A helical surface rich in methionine poses an awkward problem for a binder. Methionine is greasy but flexible, so it offers little fixed shape to grip, and here it lies among histidines and acidic residues that pay a price when shut away from water. This site belongs to a bacterial DUF305 domain-containing protein, and its partner was a 69-residue minibinder.

Target sequence: MKKILPITTLLAATLSFSAFANSDHSMHTSPATTNEMQKELIQSMDKMHSDMAKSMDEQNADIAFAEGMIAHHLGAIEMAKIELKYGTDPEMRKLAEQIIDAQDPEIKQMQQWLEKNKDKK

Starting binder: SEFEELLRGWIDLARRLAEKFPGRPGEAYLKMLRPDLENLLSFAPPEVAEKYRRAYEEILEEVEREANS

Predicted complex (target, then binder):
Amino acid sequence: MKKILPITTLLAATLSFSAFANSDHSMHTSPATTNEMQKELIQSMDKMHSDMAKSMDEQNADIAFAEGMIAHHLGAIEMAKIELKYGTDPEMRKLAEQIIDAQDPEIKQMQQWLEKNKDKK
Amino acid sequence: SEFEELLRGWIDLARRLAEKFPGRPGEAYLKMLRPDLENLLSFAPPEVAEKYRRAYEEILEEVEREANS
């Protein structure tokens, strides 16, 4: 109950990914480049889903939360990197950088907590 | 198809999240994941997208009702 991270902040970061994926495919990209970007996006989301699903096998709720949120954040960072690889819009690229900067420290915090607490079951 | 299996997996994830995090935390978690699902659904035919969007919203509505009880 205590120490739940503000969900609104995390939600805002993930919303930006969805908007970006829809906005760039028709501008200066070739069909082959668009297919590569979309394929990378789908693969990133498939990996995120798989890793989050694995966290649900954990019986301790705090461990499951931390593992699931790490999986989500790694996927969000991967999608931001895809924007930086393929995206050309300065506003969306700036947002992608902000997403990485915001979520890297949260991953570290959760990993450090897990390292101290993974024996709890 | 592989893609539809992925969508079914997201629905299963939503159900497991709702069970693992009852009430307001589960509601917030599912709302956080909603845009990720919408991004994935943008690659699906409209009929498939509507089917899984509706399945997800039904789970979220259930969680919202429990959070308000």

Every structure and every effect on binding described here came from computation, not experiment. Each design added mutations to the parent, meaning the best sequence so far.

The first design combined R16S in the binder's first helix with F43N in its second. The model could not place the starting binder reliably, so neither old residue had known contacts. The pair made predicted binding less likely. No dependable pose emerged to explain the cost of these smaller, neutral polar side chains.

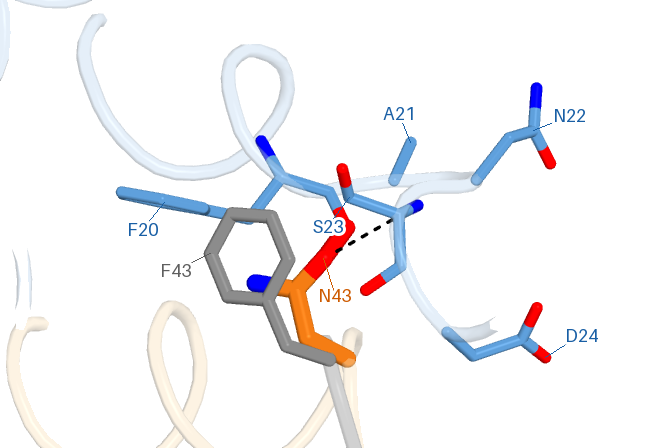
F43N near target F20, A21 and N22, with the old binder overlaid on the new pose, the old side chain gray, the new one orange and target residues blue. Only one of the repeated predictions is pictured each time, with dashes for its possible hydrogen bonds; only those that persist from model to model count as bonds in the text.

Next came L13F in helix 1, with Y29V and D36H in helix 2, on the same unplaced parent. By the model, this design was less likely to bind. Its position was also uncertain, and the changes in size and charge could not be separated.

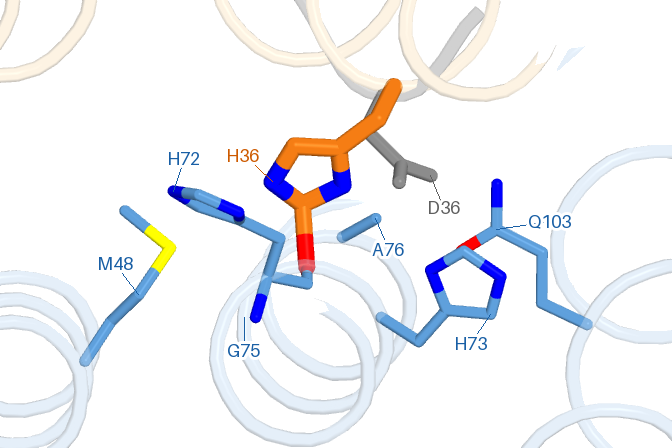
D36H near target M48, H72 and H73, with the old binder overlaid on the new pose.

L13H alone swapped a leucine with no assigned contacts for a polar ring. The model rated binding less likely. That hinted at a preference for a nonpolar side chain, though there was no trustworthy pose to check.

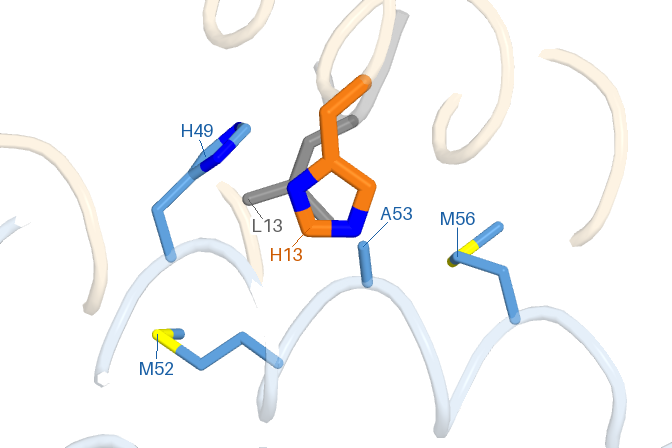
L13H beside target H49, M52, A53 and M56.

Another design paired L13F with L33N in helix 2, replacing two leucines whose partners were unknown. It came out less likely to bind in the prediction. The binder remained unplaced, leaving no structural explanation, and the starting sequence stayed the parent.

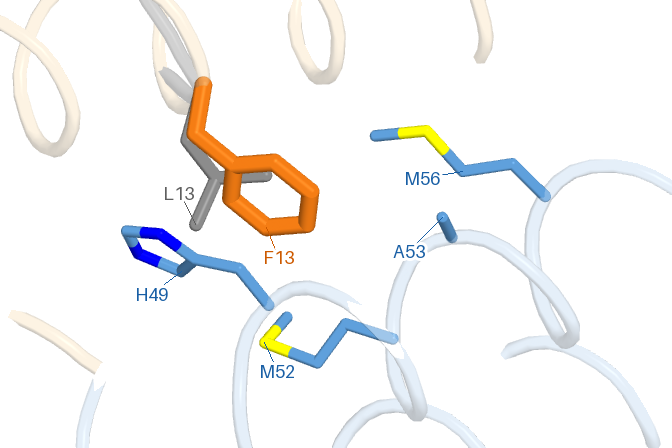
L13F near target H49, M52, A53 and M56, with the old binder overlaid on the new pose.

L17V trimmed one carbon from another helix 1 leucine without known contacts. The model found this design far more likely to bind, and it became the parent. The binder now had a defined pose, with V17 against target M56. The shorter side chain may have let the helix settle closer to that methionine.

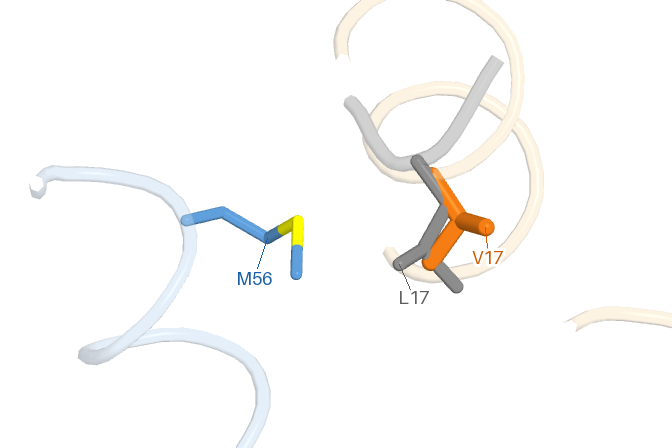
L17V beside target M56.

L6A and W10F reduced two more helix 1 side chains. Binder L6 had rested on target D46, and W10 on target M45, M48 and H49. Predicted binding became far more likely, and both mutations were carried forward. A6 still met target D46, while F10 kept only H49. The binder's G9 backbone lost its hydrogen bond to that histidine, but binder D36 now bonded to it and packed against it, and binder R16 reached target A53. Less bulk perhaps allowed a better overall seating, though neither mutation could be credited alone.

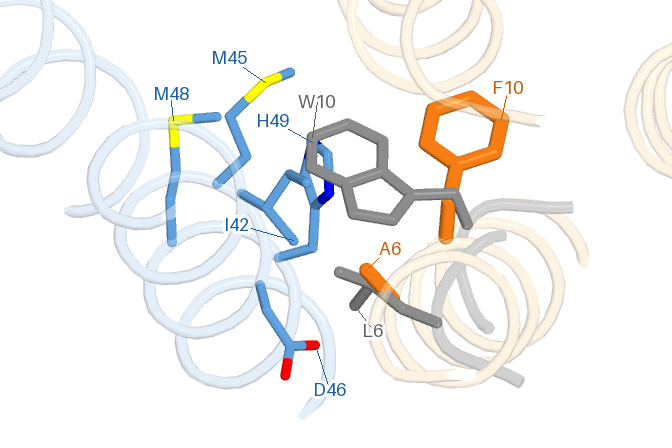
W10F and L6A among target I42, M45, D46, M48 and H49.

E2R, D36P and E38L arrived together. Binder E2 had grazed target K39, I42 and Q43, and E38 had brushed target S18. D36 had lain against target M45, H49 and H72, hydrogen bonding to both histidines. This design was far less likely to bind, by the model, and lost its reliable pose. Proline cannot make those bonds and tends to disrupt helices, making D36P the leading suspect.

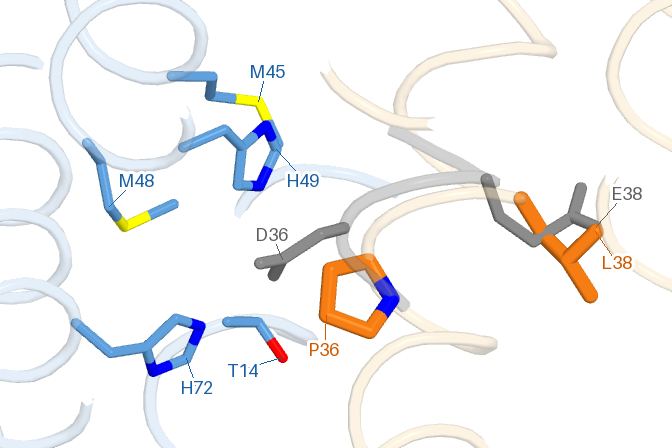
D36P and E38L overlaid on the parent's pose, near target T14, M45, H49 and H72.

K20Y and P35F put an aromatic ring into each of the first two helices. Binder K20 had touched target M56 and A64 and hydrogen bonded to the backbone of E58, while P35 had met target L11 and L15. The modelled likelihood of binding fell sharply, and placement became uncertain. Losing the lysine's flexible reach may have mattered, as may the added bulk at either position.

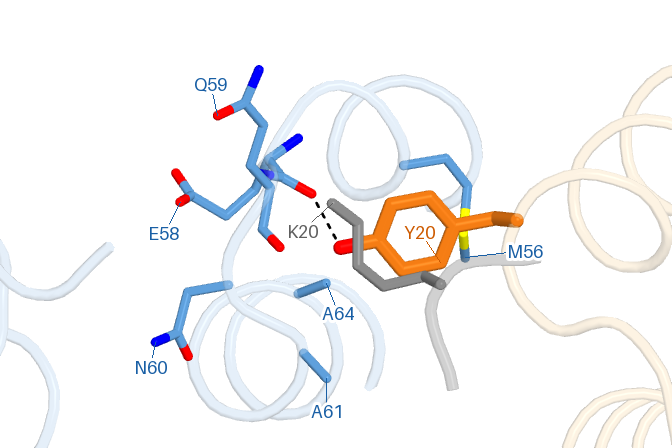
K20Y near target M56, E58 and A64.

The next design carried E2S, P35L and N39L. Binder E2 had only skimmed the target, P35 had leaned on target L11 and L15, and N39 on target S18 and M45. Binding was computed to be far less likely. S2 held no steady contact, L35 met target S18, and L39 met target A21 and M45. Both designs that replaced P35 had fared badly, suggesting a role for its shape or contacts, but neither changed it alone.

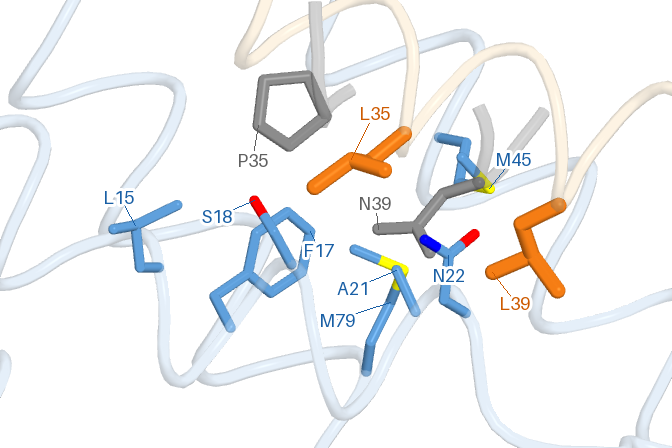
N39L and P35L near target L15, S18, A21 and M45.

E5H, Y29W and N39T changed both contacting helices. Binder E5 had brushed target D46, Y29 had nestled among target M52, M56, F65 and M69, and N39 had touched target S18 and M45. The model judged this design about as likely to bind, so the parent stayed. H5 hydrogen bonded to target D46, and W29 added target G68 to the tyrosine's partners. However, T39 kept only target M45, and binder F3 left target I42. Gains and losses may have cancelled.

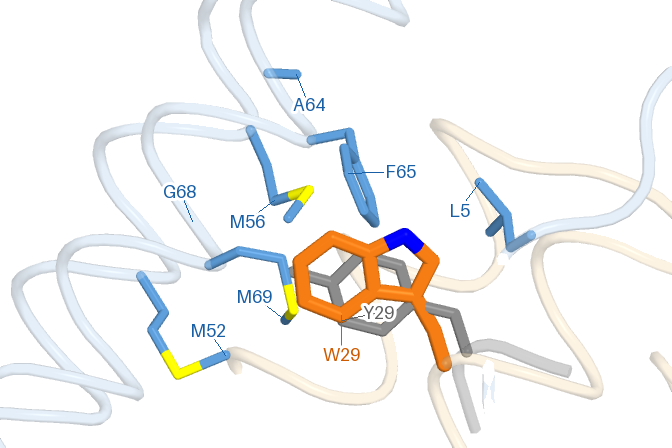
Y29W among target M52, M56, F65, G68 and M69.

R16Y was then paired with L40Q. Binder R16 had packed against target A53 and M56, hydrogen bonded to the A53 backbone and formed a salt bridge with D57. L40, in helix 2, had covered target M45. The result was far less likely to bind in the model, with no dependable pose. Tyrosine cannot replace a charge pair, and glutamine is a polar partner for methionine, so either could have contributed.

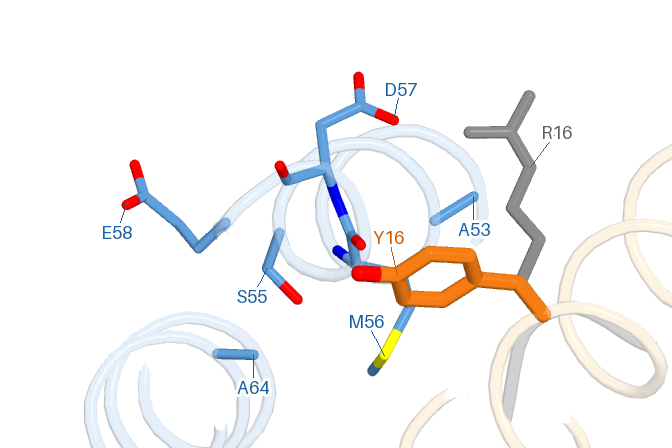
R16Y overlaid on the parent's pose, near target A53, M56 and D57.

L13S changed only the binder leucine lying across target H49, M52 and A53. Predicted binding became far less likely, and the complex no longer had a clear arrangement. Serine was probably too small and polar to fill that space, consistent with the earlier result for polar histidine.

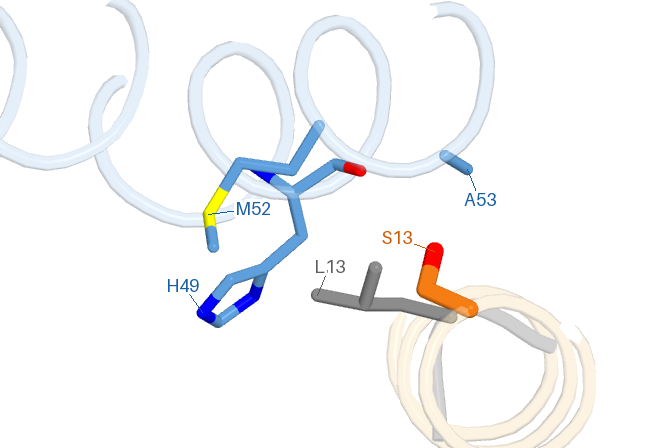
L13S overlaid on the parent's pose, beside target H49, M52 and A53.

L13Q, R16F and F21D replaced that same leucine, the arginine paired with target D57, and a loop phenylalanine set against target M56, A61, A64 and F65. The model rated the combination far less likely to bind and could not place it with confidence. Removing a salt bridge while putting polar groups at two greasy contacts offered several plausible causes.

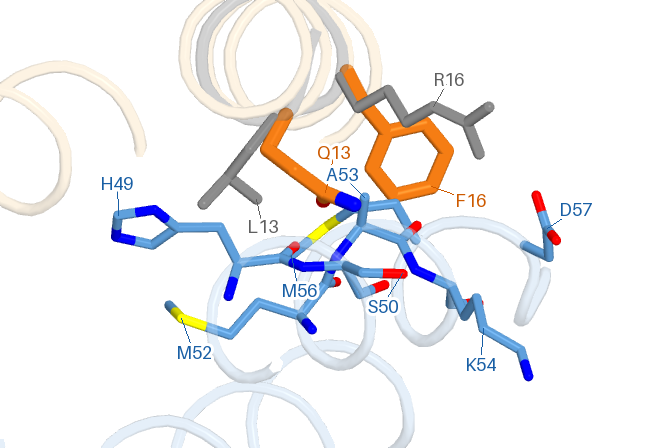
L13Q and R16F overlaid on the parent's pose, near target H49, M52, A53, M56 and D57.

F3V, E5R and N39L followed. Binder F3 had rested on target I42, E5 had made slight contact with target D46, and N39 had met target S18 and M45. By the model this design was more likely to bind, and all three mutations passed into the new parent. V3 kept target I42, R5 formed a salt bridge with target D46, and L39 lay on target M45. Binder L40 also gained target I42. Replacing like charges with opposite ones and giving methionine a nonpolar neighbor both made chemical sense, but their shares were unresolved.

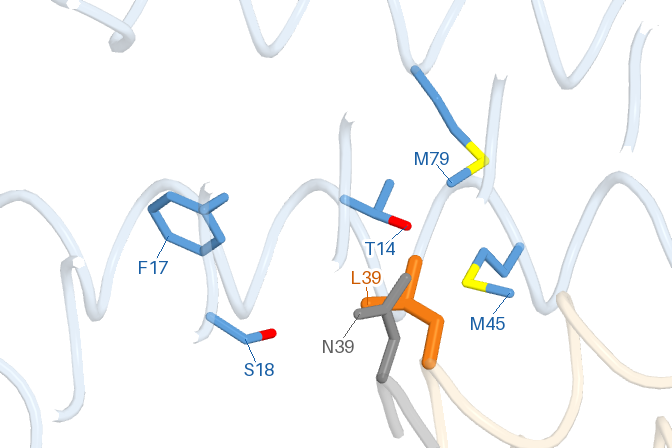
N39L near target S18, M45 and M79.

D12R and D36K reversed two binder charges. D12, in helix 1, had scarcely reached target A53, whereas D36 had bridged target H49 and H72 and touched M45. Computed binding was far less likely, and no reliable pose remained. Lysine cannot accept hydrogen bonds as aspartate does, so loss of the histidine bridge was a plausible cause, although D12R could not be excluded.

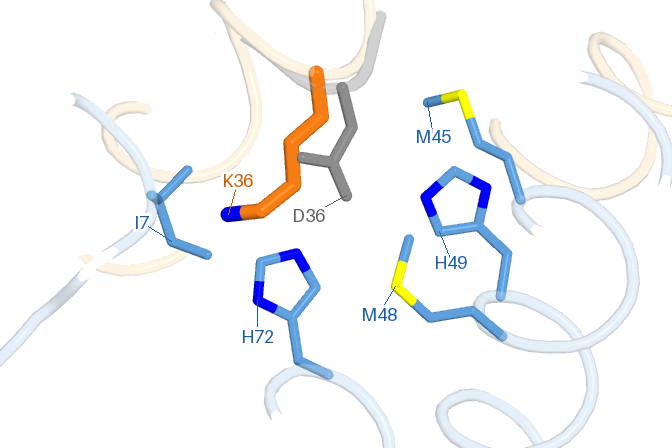
D36K overlaid on the parent's pose, near target M45, H49 and H72.

F10Y and F21W enlarged two binder rings, the first resting on target H49 and the second on target M56, A61, A64 and F65. The design was less likely to bind, according to the model. Both rings kept their partners, and binder L33 gained target M52, so the contacts did not explain the decline.

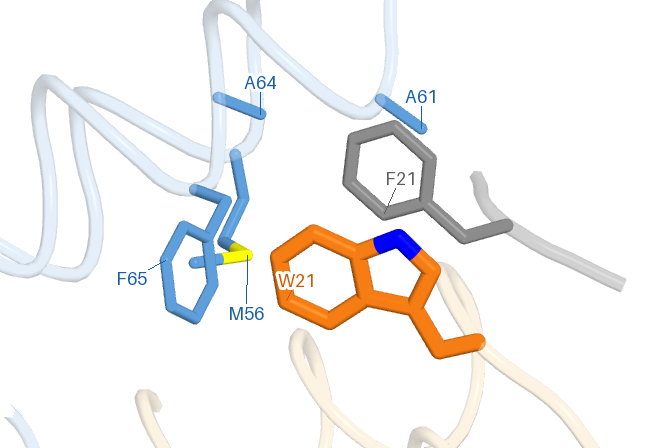
F21W among target M56, A61, A64 and F65.

F10S removed the binder's ring from beside target H49. This lowered the predicted likelihood of binding. Serine only grazed the histidine, and although binder L33 gained target M52, binder D36 lost its hydrogen bond to target H49 and its packing against both histidines. The phenylalanine may therefore have helped organize the neighboring polar contacts.

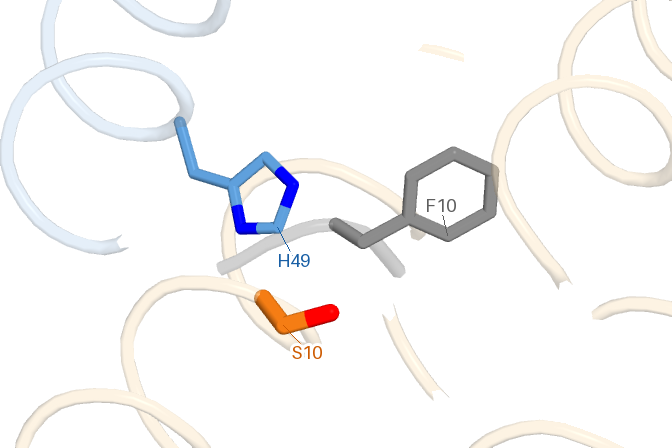
F10S beside target H49.

Y29N put a small amide in place of the binder ring lodged among target M52, M56, F65 and M69. The model made this design far less likely to bind. N29 found no lasting contact, binder V17 lost target M56, and binder F21 lost target A64 and F65. Since tryptophan had been tolerated here alongside other mutations, a large aromatic group probably anchored this end of the interface.

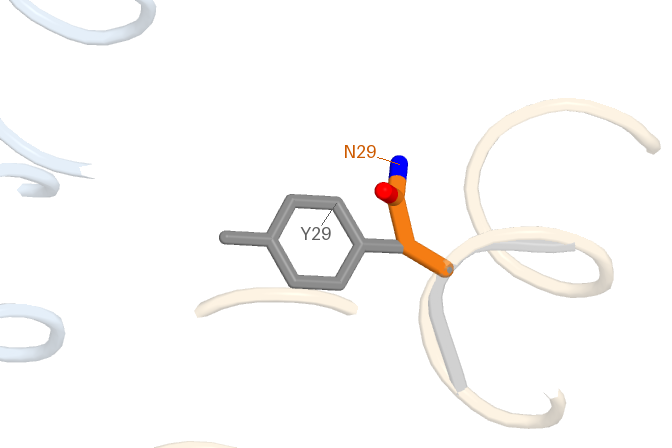
Y29N with the old binder overlaid on the new pose and no target residue close enough to draw.

The best design overall carried F3V, E5R, L6A, W10F, L17V and N39L. It had a confidently predicted interface and, by the model, was far more likely to bind than the start.

Final binder: SEVERALRGFIDLARRVAEKFPGRPGEAYLKMLRPDLELLLSFAPPEVAEKYRRAYEEILEEVEREANS

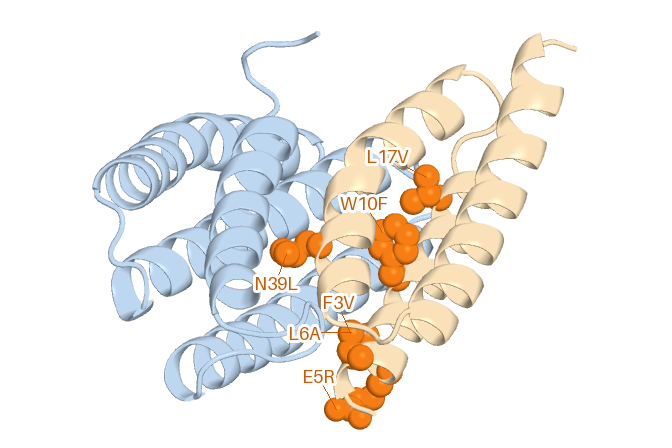
The whole final complex, with the target pale blue, the binder pale orange and side chains that differ from the start as orange spheres.

For this target, the predictions favored nonpolar side chains of well-matched size over the methionines. Binder L13, V17, F21 and Y29 covered the patch around target M52, M56 and F65, with single mutations supporting leucine at 13, the smaller valine at 17 and a large ring at 29. Toward the other end, binder V3, L39, L40 and F43 covered the region around target I42 and M45. Between them, alanine at binder position 6 with phenylalanine at 10 fared better than the bulkier original pair.

The favored polar residues each had a specific partner: binder R5 with target D46, R16 with target D57, K20 with the target backbone at M56 and E58, and D36 with target H49 and H72. Their support came from modelled contacts and combined mutations, so their individual weights were less certain. The predictions argued against disturbing those pairings, replacing binder P35, putting polar side chains at the greasy anchors, or assuming that a larger ring would fit better.